The target is a PadR family transcriptional regulator from Nostocales.

Target sequence: MSPDVQFGSLPLSSFEEAILNSLLLEERYGLQIIEAIEEISEGRILINVGTLYPTLRQLEKKKIIESRLEDKRLESRRGKARKYYKLTSKGRDLVEHMNYMRQQLTNWKQS

Starting nanobody binder, numbered sequentially: QVQLVESGGGLVQAGGSLRLSCAASGFDFGVWRMEWYRQAPGKEREGVAWITSKGHGTRYADSVKGRFTISRDNAKNTVYLQMNSLKPEDTAVYYCNVEAFVEEERSENYWGQGTQVTVSA

Backbone model:
Amino acid sequence: MSPDVQFGSLPLSSFEEAILNSLLLEERYGLQIIEAIEEISEGRILINVGTLYPTLRQLEKKKIIESRLEDKRLESRRGKARKYYKLTSKGRDLVEHMNYMRQQLTNWKQS
Amino acid sequence: QVQLVESGGGLVQAGGSLRLSCAASGFDFGVWRMEWYRQAPGKEREGVAWITSKGHGTRYADSVKGRFTISRDNAKNTVYLQMNSLKPEDTAVYYCNVEAFVEEERSENYWGQGTQVTVSA
């Protein structure tokens, strides 16, 4: 576990957790993050575009995620280059540990 | 440019039904959540229903739950509002809405011009 993550202190909001989980399998640009969360939650979590990016900036500042600009030379799509986000190793460790802990709690038996 | 055009409004007696349509153009319709709002005279605009980009989630204002159904046809770039068991208090101008990117990190809310629904007693 990285020194920036304390096991008994989870600083992430439920919104931040959803963002990080949406990035576990692959990098995504902002609209893809919104779509994944809204569709999977069946609309229980709705994300305003204007609140997404401040959250992404704070997660990037904390080195939990990182971003890259799309290389337009490799894409035929028109428009501005998309900014893709992915988990850093710190971010992956954090979200995977949090998911593991939640899974273990649901199976907790006290004899 | 983003354009939303509502249709299907009209005068109907209480207990009746209407189906509203919103034709969309000028953006990638199938990747955005779509919403219906309404505004009665002298009241603030209020949310009525919304539907996720692929339709796996819907939500309704309590006042219309069970009576209204939102749906979408992404092949036709159209979102619908089926309104059943209409009441006089449903009288309002109905608007469709999308919040779409104008650039990376910026979005705008786009509204149609609205369609009048009037429910007589």
């Amino acid at each position: 576990m990285s020194p920036d993550v304390q096991f008994g202190s989870l600083p992430l909001s439920s919104f931040e957790e959803a963002i990080l989980n949406s990035l576990l399998l692959e990098e995504r640009y902002g609209l893809q993050i919104i779509e994944a969360i809204e569709e999977i939650s069946e609309g229980r979590i709705l994300i305003n575009v204007g609140t997404l990016y401040p959250t992404l900036r704070q997660l990037e500042k904390k080195k939990i995620i990182e971003s890259r600009l799309e290389d337009k030379r490799l894409e035929s799509r028109r428009g501005k280059a998309r900014k893709y986000y992915k988990l850093t190793s710190k971010g992956r460790d954090l979200v995977e540990h949090m998911n593991y802990m939640r899974q273990q709690l649901t199976n907790w038996k006290q004899s | 440019q983003v354009q939303l055009v509502e249709s299907g409004g009209g005068l109907v007696q209480a207990g009746g039904s209407l189906r509203l349509s919103c034709a969309a153009s000028g953006f990638d319709f199938g990747v955005w959540r779509m919403e219906w709002y309404r505004q009665a005279p002298g009241k603030e605009r209020e949310g009525v229903a919304w539907i996720t980009s692929k339709g796996h989630g819907t939500r309704y204002a309590d006042s219309v739950k069970g009576r209204f159904t939102i749906s979408r046809d992404n092949a036709k770039n159209t979102v619908y509002l089926q309104m059943n068991s209409l009441k006089p208090e449903d009288t309002a101008v109905y608007y469709c809405n999308v919040e779409a990117f104008v650039e990376e990190e910026r979005s705008e809310n786009y509204w149609g011009q609205g369609t009048q629904v009037t429910v007589s007693a």

All structures and binding changes here were predicted by a computational model, not measured.

## Trial 1: W50L

The swap W50L, in the binder's CDR2, increased predicted affinity. Tryptophan and leucine both rested against L46 in a target loop, so the contacts alone did not explain the gain. Perhaps the smaller side chain fitted that hydrophobic spot more easily. L50 was carried forward.

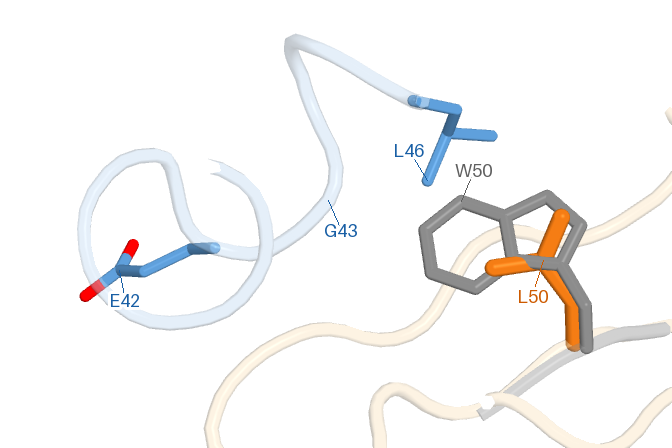
W50L near target E42, G43 and L46, with the old side chain gray, the new one orange and target residues blue. Dashes in these pictures mark polar contacts in a single prediction; the text counts only contacts that most of the models share.

## Trial 2: S53K and E104Q

With S53K in CDR2 and E104Q in CDR3, predicted affinity fell far below that of the best design so far. The serine had hydrogen-bonded to E35 and E39 on a target helix, while the glutamate lay against target Y53 and K83. The variant could not be placed reliably on the target, leaving no new contacts to interpret. Both swaps were dropped.

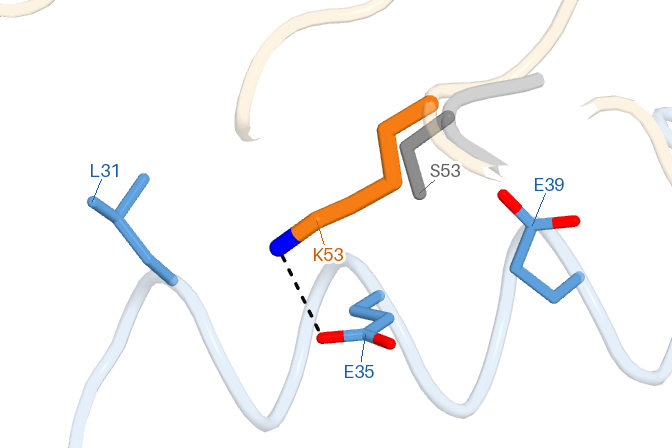
S53K with target L31, E35 and E39.

## Trial 3: V31I and S107T

Pairing V31I in CDR1 with S107T in CDR3 left predicted affinity essentially unchanged. Isoleucine kept the contact with target L31 and also reached E35, while threonine, like serine, met target V49. Elsewhere, binder D28 gained a salt bridge to target R82, but binder R33 lost its hydrogen bond to target N48. Such gains and losses may have cancelled out, and neither swap was kept.

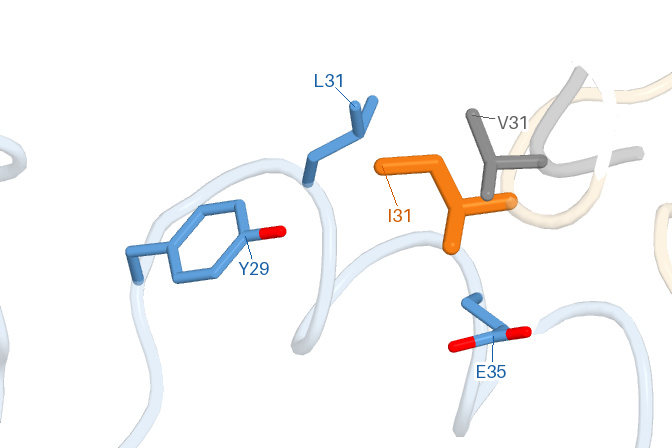
V31I with target Y29, L31 and E35.

## Trial 4: S53R and S107G

The variant carrying S53R and S107G was predicted to bind worse. Arginine traded the serine's side-chain hydrogen bonds for a salt bridge to target E35 and a hydrogen bond to the backbone of target L31. Glycine, lacking a side chain, nearly lost touch with target V49. Either that loss or the arginine's bulk could have outweighed the new charge pair, and both swaps were discarded.

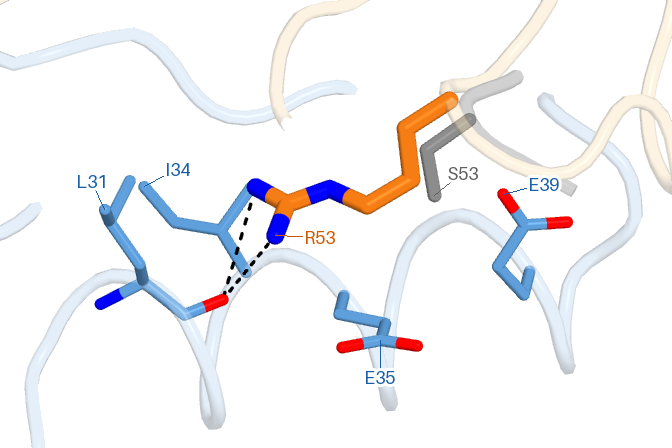
S53R with target L31, I34, E35 and E39.

## Trial 5: F101Y and E105L

Two CDR3 swaps, F101Y and E105L, together lowered predicted affinity. The phenylalanine had sat against target I34, V49 and Y53, whereas tyrosine found no lasting contact, perhaps because its hydroxyl suited that hydrophobic patch poorly. Leucine still met target Y53 but could not replace the glutamate's salt bridge to target R57. Either loss could have mattered, and neither swap was retained.

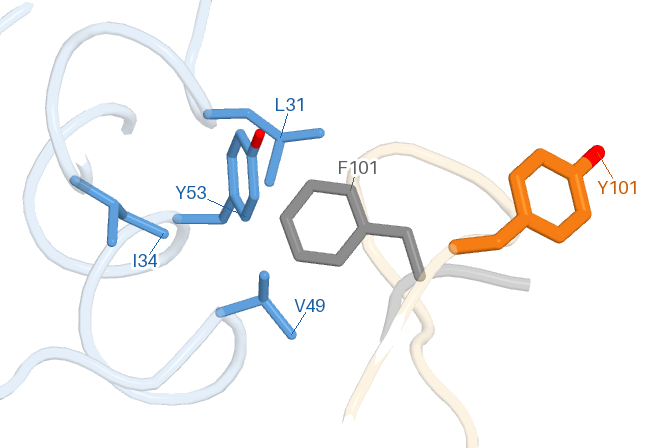
F101Y with target L31, I34, V49 and Y53.

## Trial 6: G30K and S53D

G30K in CDR1, combined with S53D, was predicted to destabilize the complex severely. The glycine had only grazed target E35, and lysine found no steady partner. Aspartate put a negative charge beside target E35 and E39, where serine had offered a neutral hydroxyl. Repulsion was a plausible cause, though its effect could not be separated from the lysine's. The pair was set aside.

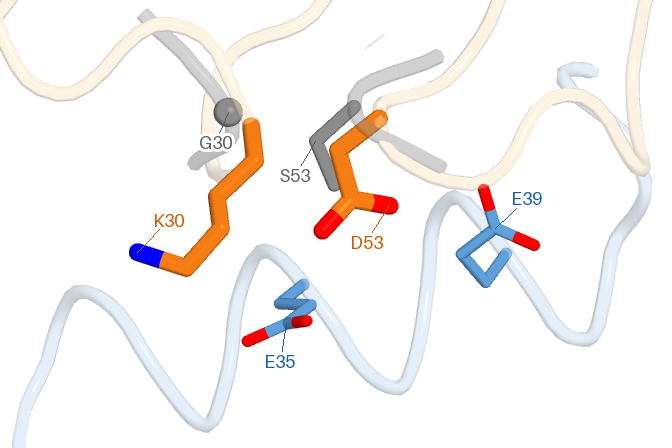
S53D and G30K with target E35 and E39.

## Trial 7: K54N

Predicted affinity decreased with the single CDR2 swap K54N. Lysine had formed a salt bridge with target E35 and, through its backbone, a hydrogen bond to E39. Asparagine merely leaned against E39, and binder T52 and S53 also lost hydrogen bonds to these glutamates. The lysine's charge and reach probably helped seat the loop on the acidic helix, and K54 stayed.

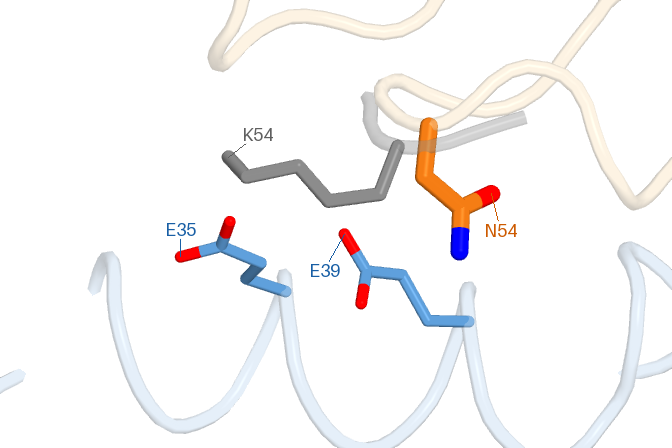
K54N with target E35 and E39.

## Trial 8: S53A

S53A made no appreciable difference to predicted affinity. Alanine gave up the hydroxyl's hydrogen bonds to target E35 and E39 but preserved the backbone bond to E39. The hydroxyl thus seemed dispensable, and a small, uncharged residue sufficient. The best design so far kept its serine.

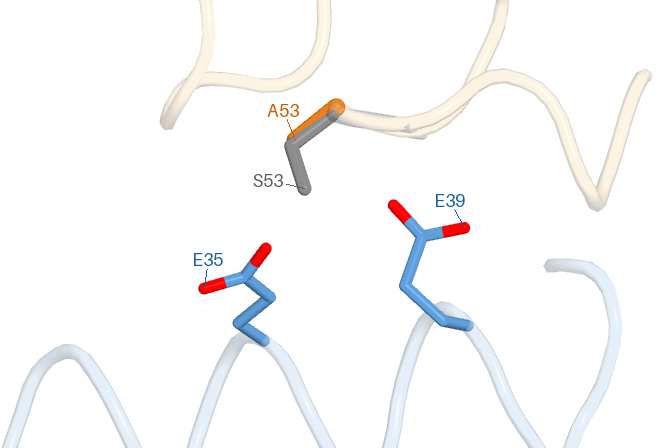
S53A with target E35 and E39.

## Trial 9: K54Y and G55R

When K54Y and G55R were made together in CDR2, predicted affinity was much lower. Tyrosine removed the charge that had paired with target E35, and arginine added bulk where glycine had just brushed target E39. No dependable binding arrangement emerged, so the structural cause remained uncertain. Neither swap went forward.

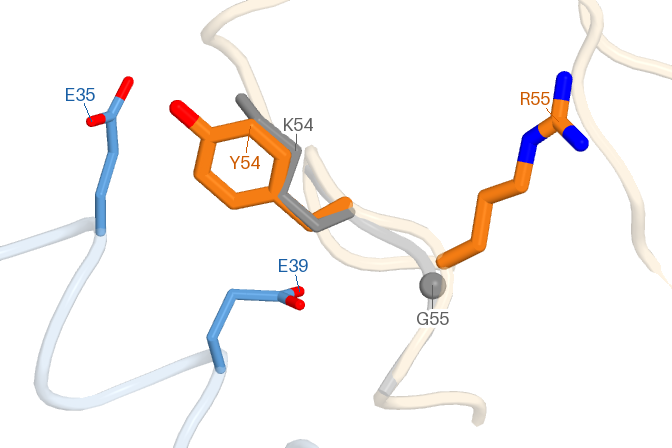
K54Y and G55R with target E35 and E39.

## Trial 10: V31I and F101V

V31I, this time with F101V, was predicted to stabilize the complex. Isoleucine extended the contact at binder position 31 from target L31 to Y29, Q32 and E35. Valine at 101 left the phenylalanine's patch of target I34, V49 and Y53 and met L31 instead. Binder D28 also gained a salt bridge to target R82. Two branched hydrophobic side chains may have fitted better around L31, though neither was tested alone. Both joined the best design so far.

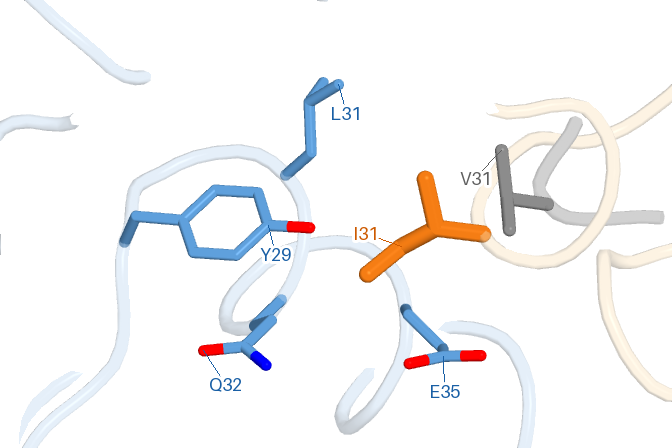
V31I with target Y29, L31, Q32 and E35.

## Trial 11: G55N and E99R

Introducing G55N in CDR2 and E99R in CDR3 sharply decreased predicted affinity. Asparagine, like glycine, scarcely reached target E39. Arginine hydrogen-bonded to target N48, which the glutamate had only skimmed. However, binder I31 lost target Q32 and E35, and the salt bridge from binder D28 to target R82 disappeared, suggesting that CDR1 had shifted. Both swaps were abandoned.

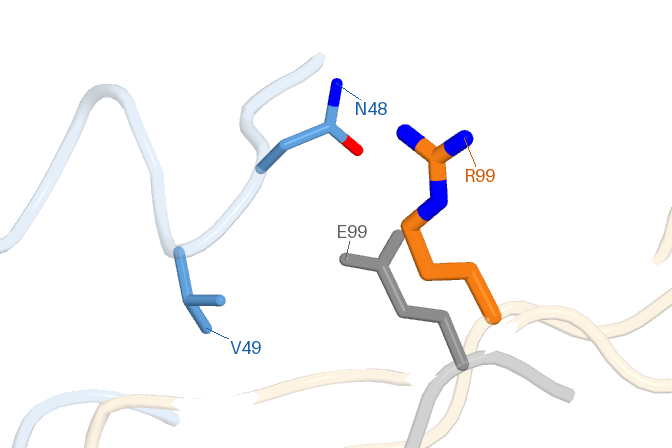
E99R with target N48 and V49.

## Trial 12: S107I

With S107I alone, the binder was predicted to bind worse. Isoleucine contacted target V49 just as serine had, and binder E103 picked up a contact with target K80, so the contacts offered no clear explanation. The site may simply have disfavored a larger hydrophobic side chain. The swap was not kept.

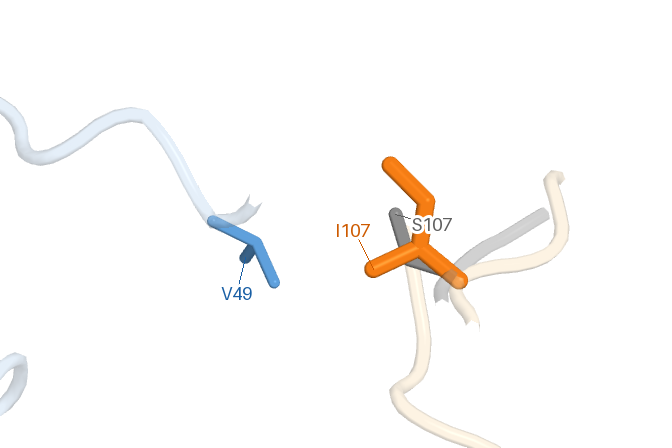
S107I with target V49.

## Trial 13: K54R and G55H

K54R together with G55H gave a far lower predicted affinity. Arginine preserved the salt bridge to target E35 and the backbone bond to E39, and histidine remained as marginal to E39 as glycine had been. Binder I31 again lost target Q32 and E35. Every variant replacing G55 had fared badly, hinting that the loop needed glycine's backbone flexibility, but each carried a second swap. This pair was dropped too.

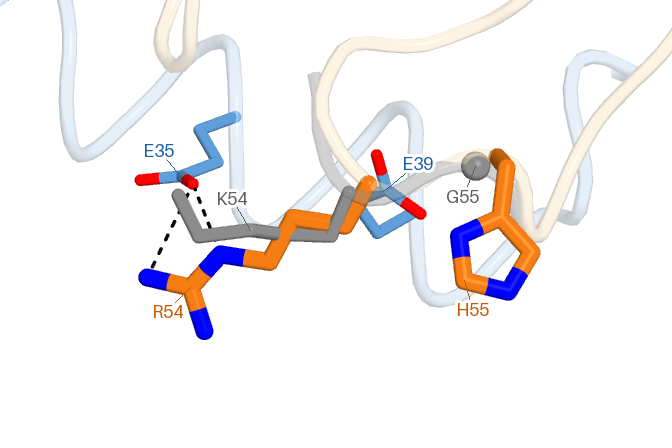
K54R and G55H with target E35 and E39.

## Trial 14: T52W and R106Y

The swaps T52W in CDR2 and R106Y in CDR3 were predicted to destabilize the complex greatly. Threonine had nestled against target E38 and hydrogen-bonded to E39, while arginine had hardly met target V49. The variant's position on the target was too uncertain to read. Tryptophan may have been too large for the threonine's place, though the tyrosine could have contributed. Neither was adopted.

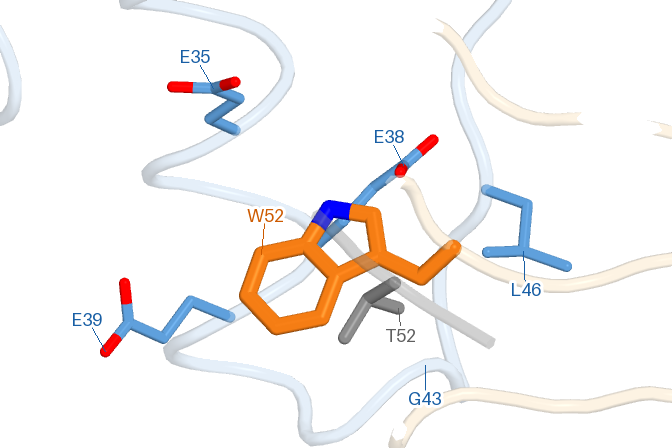
T52W with target E35, E38, E39, G43 and L46.

## Trial 15: G30D and S107T

Predicted affinity was higher with G30D and S107T. Aspartate, like glycine, made only glancing contact with target E35, and threonine maintained the contact with target V49. Binder D28 lost its salt bridge to target R82, so the contacts did not account for the improvement. Neither swap could be credited alone, and both were carried forward.

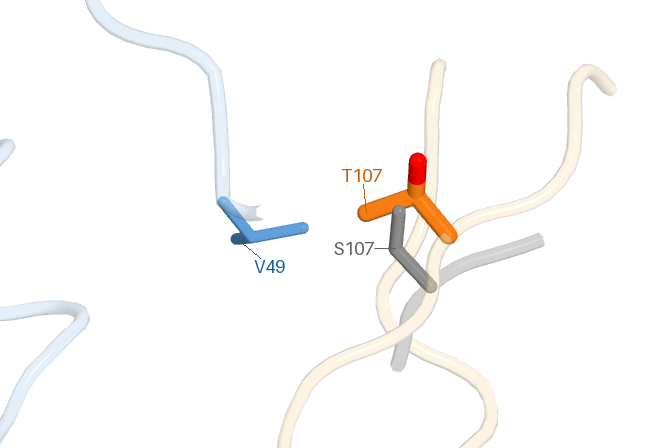
S107T with target V49.

## Trial 16: I31V and E99N

Combining I31V with E99N held predicted affinity about level. Valine retained target L31 and E35 but lost Q32, and asparagine gave up the glutamate's faint contact with target N48. As in trial 3, the choice between valine and isoleucine seemed to matter little, which pointed toward F101V as the source of trial 10's gain without proving it. Neither swap was kept.

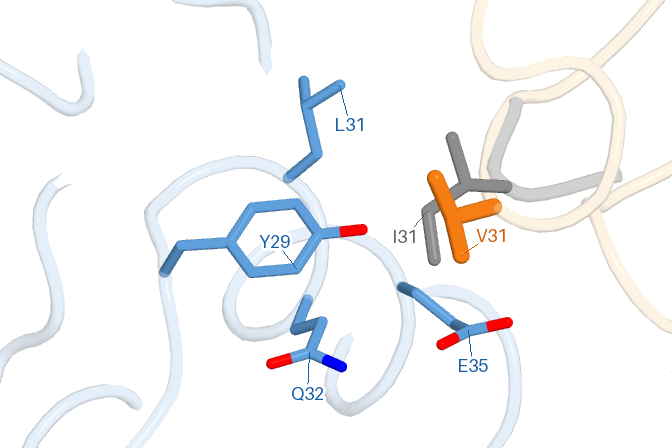
I31V with target Y29, L31, Q32 and E35.

## The final design

The best design overall came from trial 15 and carried G30D, V31I, W50L, F101V and S107T. Its predicted affinity was far higher than the starting binder's, with moderate confidence in the modelled interface.

Final sequence: QVQLVESGGGLVQAGGSLRLSCAASGFDFDIWRMEWYRQAPGKEREGVALITSKGHGTRYADSVKGRFTISRDNAKNTVYLQMNSLKPEDTAVYYCNVEAVVEEERTENYWGQGTQVTVSA

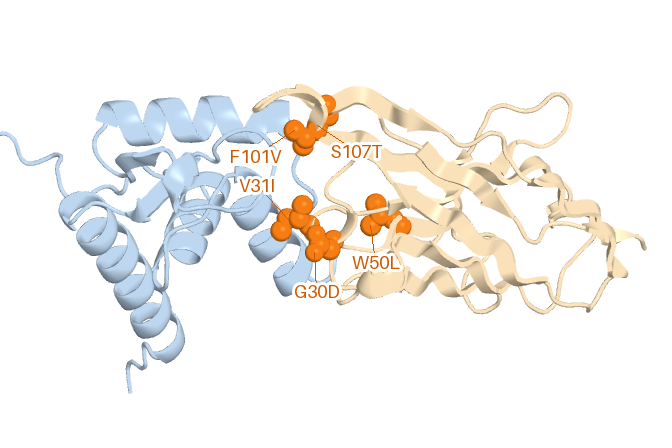
The final complex, with the target pale blue, the binder pale orange and side chains differing from the start as orange spheres.

## What the target wants

The predictions favored a binder that engaged the target's acidic E35, E38 and E39 while covering L31. On the acidic face, binder T52, S53, K54 and H56 supplied hydrogen bonds, with a small neutral residue preferred at 53, lysine at 54 and probably glycine at 55. Binder R33 paired with target E38, and binder E105 with target R57, though neither was tested alone.

Hydrophobic contacts were best made by modest side chains: isoleucine or valine at binder 31 and valine at 101, joining W32 around target L31, and leucine at 50 against target L46. Serine or threonine suited binder 107, against target V49.

The predictions argued against asparagine at binder 54 and isoleucine at 107. Less directly, since the evidence came from paired swaps, they discouraged bulk at 52, either charge at 53, any replacement of G55, arginine at 99 and tyrosine at 101.